The target is HypA, an archaeal hydrogenase maturation factor, and the binder is a nanobody. The site comprises one face of a helix, the exposed edge of a β-strand beside it, and a neighbouring patch of charged and aliphatic residues.

Target sequence: MHDAVIAKSILRDLEQYGSIKKAYLEIGELFGIEPDHLLEHLKEVSDIEFDVVQSKSEVICKDCKFKGQANITMRMHDFVLYDCPKCGSSVEVIKGDKIIIVKVEK

Starting nanobody: EVQLVESGGGLVQPGGSLRLSCTASGMSGSIDSMGWYRQAPGNQRELAATIYSNGRLDYADSVKGRFTISRDKNTVYLQMNSLKPEDTAVYYCHLLLPLSIGILFRYWGQGTQVTVSS

Modelled complex:
């Protein structure tokens, strides 16, 4: 259960910051988890309030030199497939493939 | 405790230069990226420049060719040349720190004012 494992990892990571009342999460669109699904799992196992938003990606294509938002070709349960929107080649991800804890409130 | 210490802001005439620095301390691991965001009055905070641990650089289009980001260990520098009034903003050091696979924590500095005015 990829979503449940990620939720538990977030909660474990947050323990080092003490008693947290609220956390703000930014989920990269290429990370492969739906914000609502992650939020659902977090609520099941924690009293911490979460604000979850999705962020746009930025990728670069070595073939055609495109730099910008990735073309998402498929969303699977645990991952996202994507390529260059200009030429269809694989891309290097600059950002948007991770979850960022952007703020916590105690 | 992770801390970011910023310096280098100030008032400068158009065409002038400033150099910002930010030192990160208190981390218990490697740094994913460091850099600078900026926020002008009435605007959202936006990227100016970031340097990643793999050496990749990312610049906002509005500063390309004028700003140069560099890093020495846990200190990031932003050389700001050919400054314009449009560069006036509070510049915030940012740090992305890996906590676990796929999960980062973003830290912000207190901000330093850069004012470009004749």
């Amino acid at each position: 259960m990829h979503d449940a494992v990620i939720a538990k990892s977030i909660l474990r990571d947050l323990e080092q910051y003490g008693s947290i009342k609220k956390a703000y999460l930014e989920i990269g669109e290429l990370f492969g988890i739906e914000p609502d699904h992650l939020l659902e799992h977090l609520k099941e196992v924690s009293d911490i309030e979460f604000d979850v938003v999705q962020s746009k990606s930025e990728v670069i294509c070595k073939d055609c030199k495109f730099k910008g938002q990735a073309n998402i070709t498929m969303r699977m349960h645990d991952f996202v497939l994507y390529d260059c929107p200009k030429c269809g080649s694989s891309v290097e991800v600059i950002k948007g493939d991770k979850i960022i804890i952007v703020k916590v409130e105690k | 405790e992770v801390q970011l210490v910023e310096s280098g802001g100030g008032l400068v005439q158009p065409g002038g230069s400033l150099r910002l620095s930010c030192t990160a301390s208190g981390m218990s691991g490697s740094i994913d990226s460091m850099g600078w965001y900026r926020q002008a009055p009435g605007n959202q905070r936006e990227l100016a420049a970031t340097i990643y641990s793999n050496g990749r650089l990312d610049y906002a289009d509005s500063v390309k060719g004028r700003f140069t980001i560099s890093r020495d260990k846990n200190t990031v520098y932003l050389q700001m040349n050919s400054l314009k009034p449009e560069d006036t903003a509070v510049y915030y050091c940012h740090l992305l720190l890996p906590l676990s696979i796929g999960i980062l924590f973003r830290y912000w500095g207190q901000g330093t004012q850069v004012t470009v005015s004749s």

Numbering is sequential along each chain rather than by an antibody scheme. In the starting complex, the binder's CDR3 pairs backbone to backbone with target Ile99 and Ile101 on the strand, and lies against Ser9, Ile10, Asp13 and Tyr17 of the helix. Its CDR2 faces target Glu58, Lys67, Glu92 and Ile94. All structures and effects reported here come from computational prediction, not from measurement. Each candidate is made from, and compared with, the best design so far, called the template.

The first candidate is L96M+S100N+G102W, all in CDR3. Binder Leu96 packs against target Ile100, Ser100 hydrogen-bonds to target Asp13, and Gly102 pairs with the backbone of target Ile99. Relative to the template, predicted affinity is lowered. The new residues preserve these contacts, the asparagine also reaches target Ser9, and the tryptophan lies against target Val5, Ile6, Ser9 and Phe31. The contacts do not explain the decline, and no single mutation can be blamed.

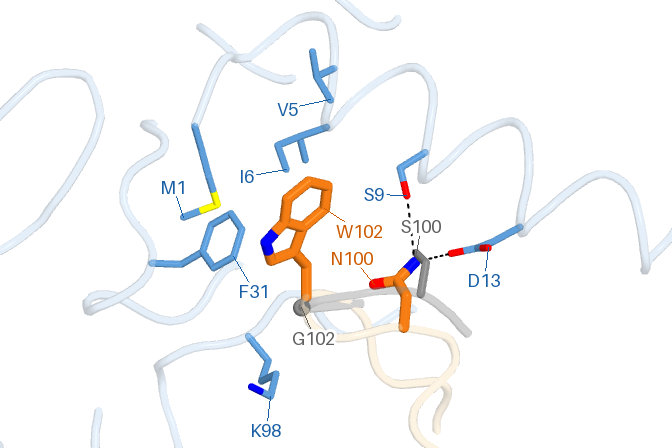
G102W and S100N near target Val5, Ile6, Ser9, Asp13 and Phe31, with old side chains in gray, new ones in orange and target residues in blue. Here and below, any dashes link polar atoms that lie close in one sampled model; the text goes by what most predictions agree on, which may be fewer bonds.

G102T+L104A+R106K alters the binder residues that pair with the target strand. Besides their backbone bonds, Leu104 rests on target Lys98 and Ile100, and Arg106 on target Ile100 and Val102. According to the model, the combination greatly decreases binding. No reliable bound arrangement emerges, so new contacts cannot be described. Removing the leucine's nonpolar cover while placing a β-branched residue at 102 may destabilize the pairing.

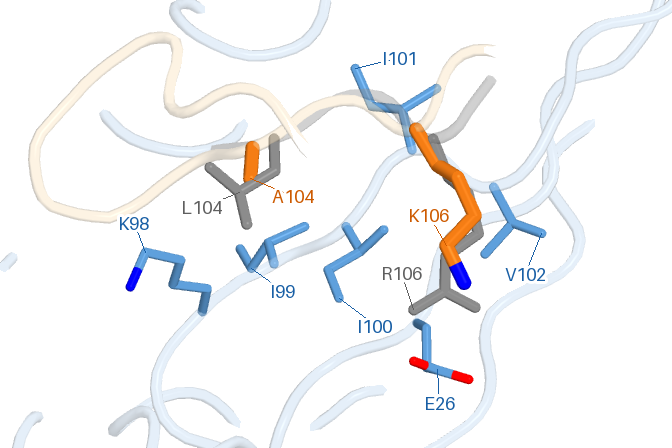
L104A and R106K beside target Lys98, Ile99, Ile100, Ile101 and Val102.

R56V+G102R+R106V changes binder Gly102 and Arg106 together with Arg56 of CDR2, which forms a salt bridge with target Glu92 and touches target Ile94. The predicted effect is strongly unfavorable. Val56 keeps only the Ile94 contact, Arg102 packs against target Phe31 and bonds to its backbone, and Val106 no longer covers target Ile100. Strand pairing survives, so the cost may lie in the side chains, though their shares cannot be separated.

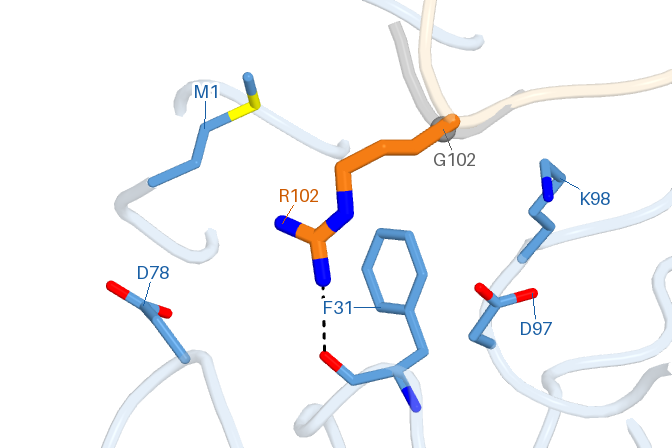
G102R with target Met1, Phe31, Asp78, Asp97 and Lys98.

P98A replaces a CDR3 proline that has no persistent contact with the target. This variant is predicted to be a stronger binder than the template. The alanine makes no steady contact either, but binder Phe105 gains packing against target Asp13 and Leu14 while leaving Val104. Releasing the proline's backbone constraint plausibly lets the loop settle against the helix. P98A is carried forward.

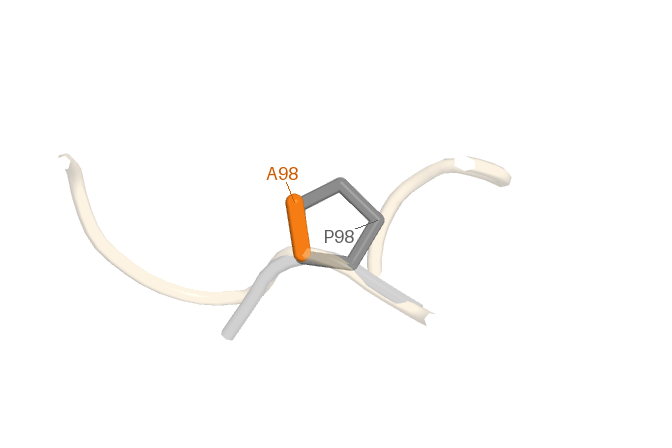
P98A, with no target residue close enough to be drawn.

Consider next F105R. Binder Phe105 now lies between helix and strand, against target Asp13, Leu14, Tyr17 and Ile101. Predicted affinity is raised. The arginine still packs on Tyr17 and Ile101, and adds hydrogen bonds to Tyr17 and the backbone of target Val102. Binder Ser28 in CDR1 also gains a bond to target Gln16. A long aliphatic stem with a polar tip probably suits this mixed surface better than a phenyl ring. F105R joins the template.

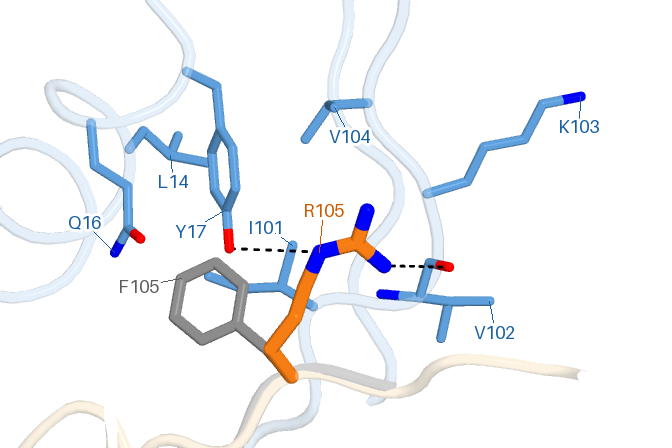
F105R among target Leu14, Gln16, Tyr17, Ile101, Val102 and Val104.

D58W+L99R+L104F spans both contact regions. Binder Asp58 forms a salt bridge with target Lys67 but sits near the like-charged Glu58. In CDR3, Leu99 packs on target Asp13, and Leu104 on target Lys98 and Ile100. In the model, these mutations sharply decrease binding. Trp58 packs on target Ile60 and Ile94, Arg99 bonds to target Asp13 and Gln16, and Phe104 retains the leucine's contacts. However, binder Ser100 and Ser28 lose their bonds to Asp13 and Gln16. The arginine may be displacing them, although its effect is not isolated.

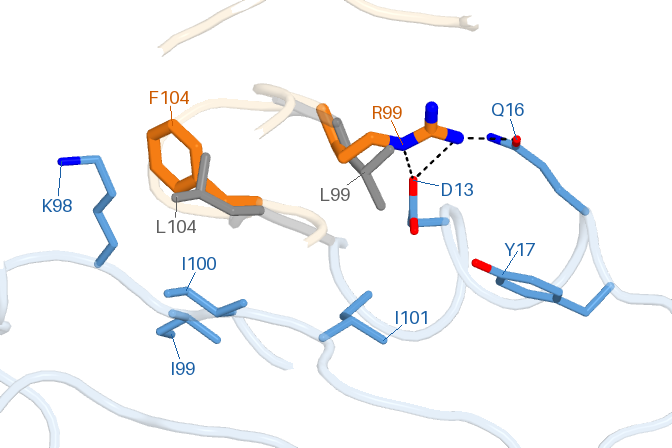
L104F and L99R with target Asp13, Gln16, Tyr17, Lys98 and Ile100.

L99V on its own shortens the binder leucine that rests on target Asp13. The computed effect is unfavorable. Valine still touches Asp13, but the hydrogen bonds from binder Ser100 and Ser28 to the helix again disappear. Position 99 thus seems to matter for how it positions other residues, which a side chain branched next to the backbone may disturb.

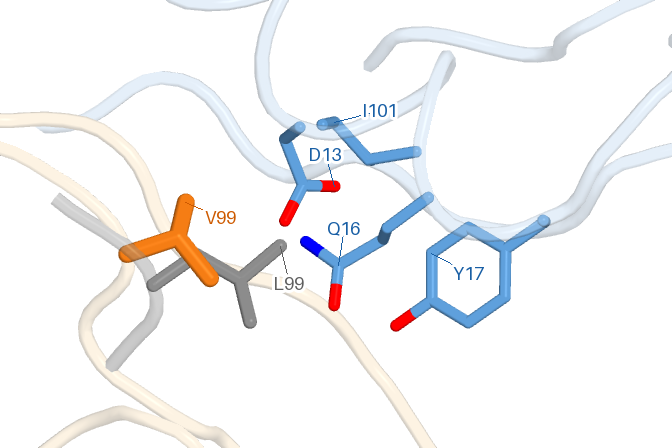
L99V near target Asp13, Gln16, Tyr17 and Ile101.

Y52M+D58W+G102Y replaces binder Tyr52, which packs on target Ile94, along with Asp58 beside target Lys67 and the strand-pairing Gly102. The variant is essentially no different from the template in predicted binding. Met52 keeps the Ile94 contact, Trp58 spreads across target Glu58, Ile60, Lys67 and Ile94, and Tyr102 reaches target Ile6 and Phe31. The added packing may be offset by losing the Lys67 salt bridge and the bond from binder Tyr107 to target Tyr17. The template is retained.

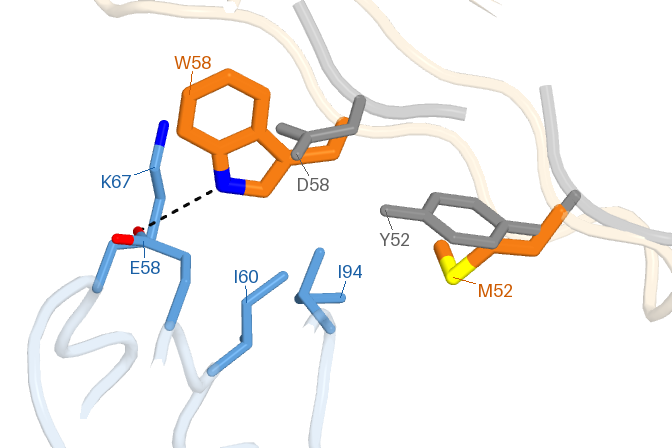
D58W and Y52M with target Glu58, Ile60, Lys67 and Ile94.

L99I exchanges the binder leucine on target Asp13 for its isomer. Predicted affinity is lowered relative to the template. The isoleucine packs on Asp13, and binder Arg105 gains a salt bridge to that residue. Yet both serine bonds to the helix are lost, and binder Ile103 leaves target Ser9. Since valine behaves similarly, β-branching is a likelier cause than size.

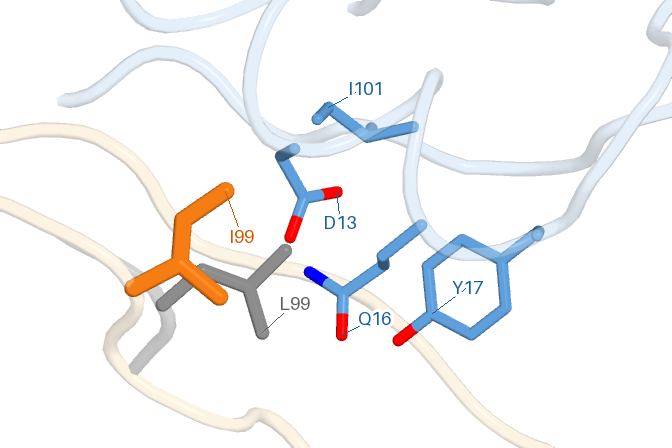
L99I near target Asp13, Gln16, Tyr17 and Ile101.

R56L substitutes the CDR2 arginine that forms a salt bridge with target Glu92. According to the model, binding is practically unaffected, and the template stays. The leucine finds no lasting partner on the target. The salt bridge therefore appears to contribute little, as is common for ion pairs that compete with water.

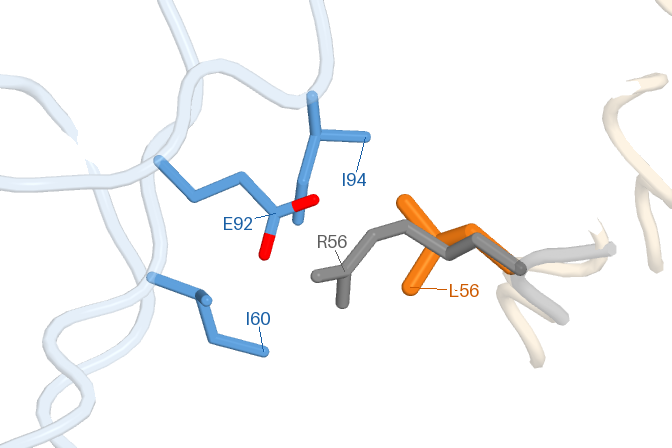
R56L with target Ile60, Glu92 and Ile94.

In S28H+I103V+R105I, the affected binder residues all meet the helix. Ser28 bonds to target Gln16, and Ile103 packs on target Ser9, Ile10 and Ile101. Arg105 packs on target Tyr17 and Ile101 and bonds to Tyr17 and the Val102 backbone. The predicted effect is unfavorable. His28 packs against and bonds to both Gln16 and Tyr17, but Val103 retains only Ile101, and Ile105 keeps the packing without the hydrogen bonds. The losses in CDR3 probably outweigh the gain in CDR1, with neither loss isolated.

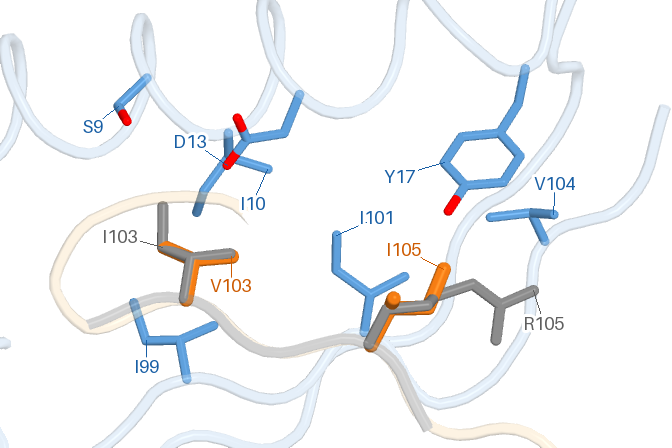
I103V and R105I with target Ser9, Ile10, Asp13, Tyr17 and Ile101.

G102Y alone adds a side chain where the binder has only a backbone bond to target Ile99. This variant is expected to bind about as well as the template and is not carried forward. The tyrosine keeps that bond and packs on target Met1 and Phe31. There is evidently room for a ring here, but filling it seems to add little.

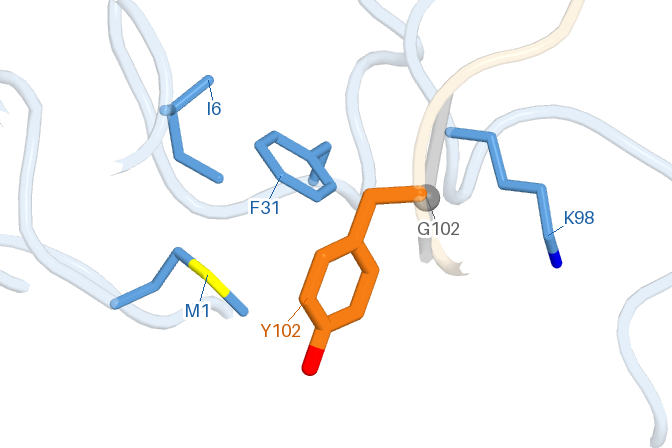
G102Y with target Met1, Ile6, Phe31 and Lys98.

Now consider S100G, which removes the binder hydroxyl that bonds to target Asp13. Predicted affinity is greatly lowered. The glycine only grazes Asp13. The serine likely anchors CDR3 to the helix, and glycine may also loosen the loop. This agrees with the declines seen when changes at position 99 break the same bond.

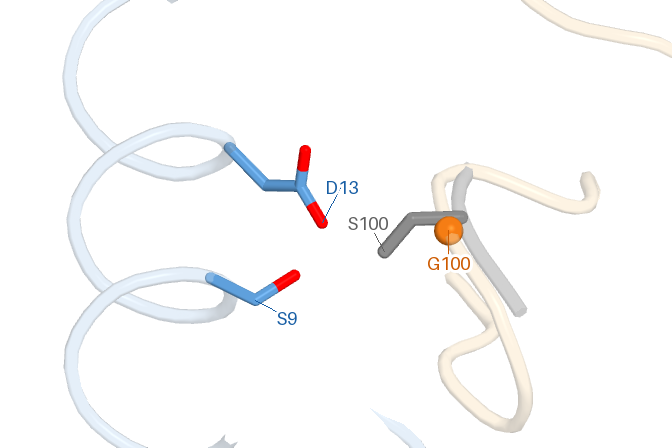
S100G beside target Ser9 and Asp13.

L99M+R105K+Y107W changes binder Leu99, which lies on target Asp13, together with Arg105 and Tyr107, both bonded to target Tyr17. In the model, binding is left about the same, and the template is kept. Met99 packs on Asp13 and Tyr17, and binder Ser100 holds its bond to Asp13 while adding another through its backbone. Lys105 retains only target Ile101, and Trp107 packs on Tyr17. Gains and losses may cancel. The tolerance of unbranched methionine fits the proposed penalty for β-branching at 99.

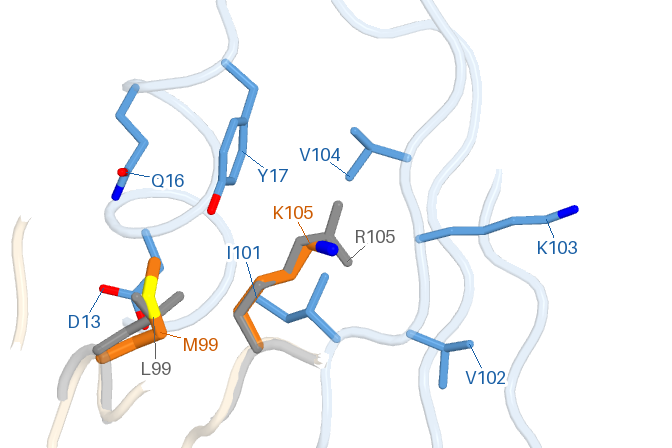
R105K and L99M with target Asp13, Gln16, Tyr17, Ile101 and Val102.

Y52F+D58N+R106E replaces binder Tyr52, which rests on target Ile94, and Asp58, which lies near target Glu58 and Lys67. It also replaces Arg106, which in this template pairs with the target Ile101 backbone, covers Ile100 and forms a salt bridge with Glu26. The predicted effect is favorable. Asn58 bonds to Lys67 and packs on Ile94, whereas Phe52 scarcely reaches Ile94 and Glu106 keeps only the backbone pairing. Binder Tyr59 and Ser100 gain backbone bonds to target Lys67 and Asp13, respectively, while Tyr107 loses its bond to target Tyr17. Relief of repulsion from Glu58 is a plausible contributor, but no mutation can be credited alone. All three enter the template.

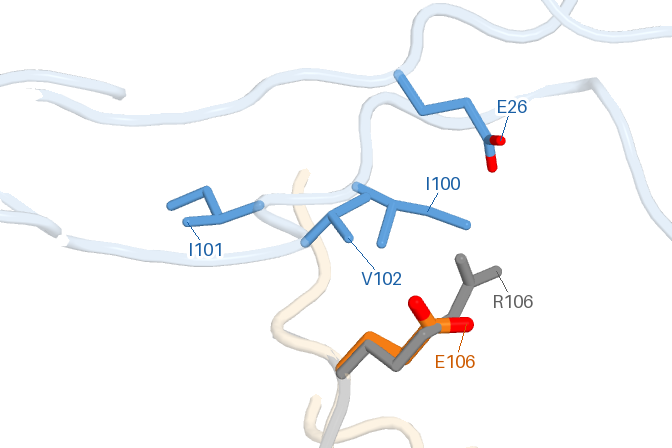
R106E with target Glu26, Ile100, Ile101 and Val102.

S28E+N58A+Y107L alters binder Ser28, bonded to target Gln16, Asn58, on target Lys67 and Ile94, and Tyr107, now only brushing target Tyr17. The variant is predicted to be a weaker binder than the template. Glu28 hardly meets Gln16, and neither Ala58 nor Leu107 keeps a steady contact. Binder Arg105 turns to Gln16 and gives up its hold on target Ile101 and Val102. These combined losses probably account for the decline.

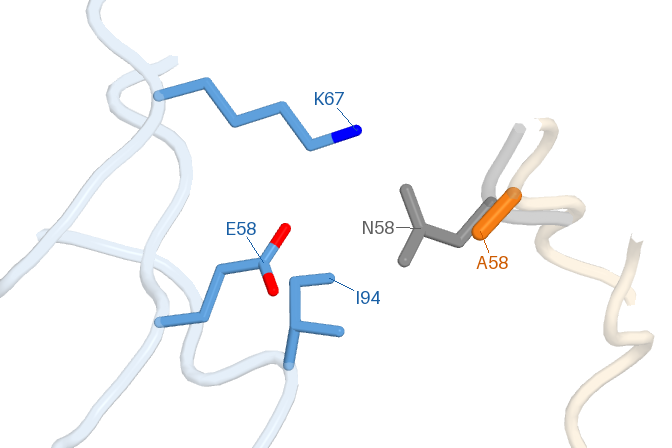
N58A with target Glu58, Lys67 and Ile94.

The best design overall is Y52F+D58N+P98A+F105R+R106E. It is predicted to bind far better than the starting nanobody, and its interface is modelled with confidence.

Final nanobody: EVQLVESGGGLVQPGGSLRLSCTASGMSGSIDSMGWYRQAPGNQRELAATIFSNGRLNYADSVKGRFTISRDKNTVYLQMNSLKPEDTAVYYCHLLLALSIGILREYWGQGTQVTVSS

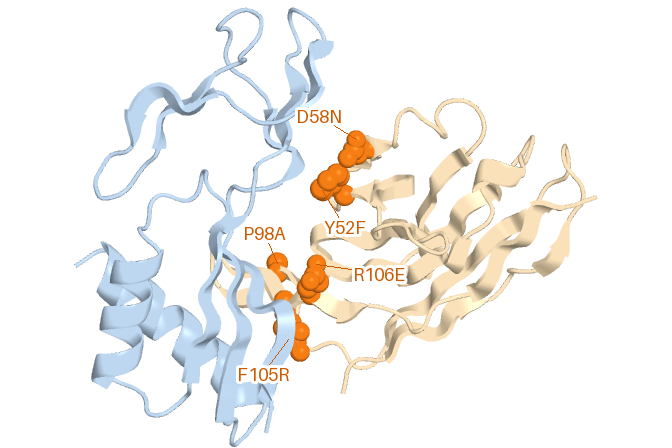
The final complex, with the target in pale blue, the binder in pale orange and side chains that differ from the start as orange spheres.

The predictions favor a CDR3 that pairs with the target strand through binder positions 102, 104 and 106 while also holding the helix. The clearest side-chain preference is for serine at 100, bonded to target Asp13. It is supported by leucine at 99, or possibly methionine, and by alanine in place of proline at 98. Position 105 is best served by arginine, which combines packing on target Tyr17 and Ile101 with hydrogen bonds. Ile103 and Leu104 supply nonpolar contact with helix and strand, though neither is varied alone. In CDR2, the best design places a neutral amide at 58, between target Lys67 and Ile94.

The predictions argue against glycine at 100, β-branched residues at 99, and combinations that shorten 103 or 104. The salt bridge from 56 appears dispensable, and an aromatic ring at 102 brings no computed gain. On this target, the models generally reward preserving the Asp13 hydrogen bond and the strand pairing over adding bulk around them.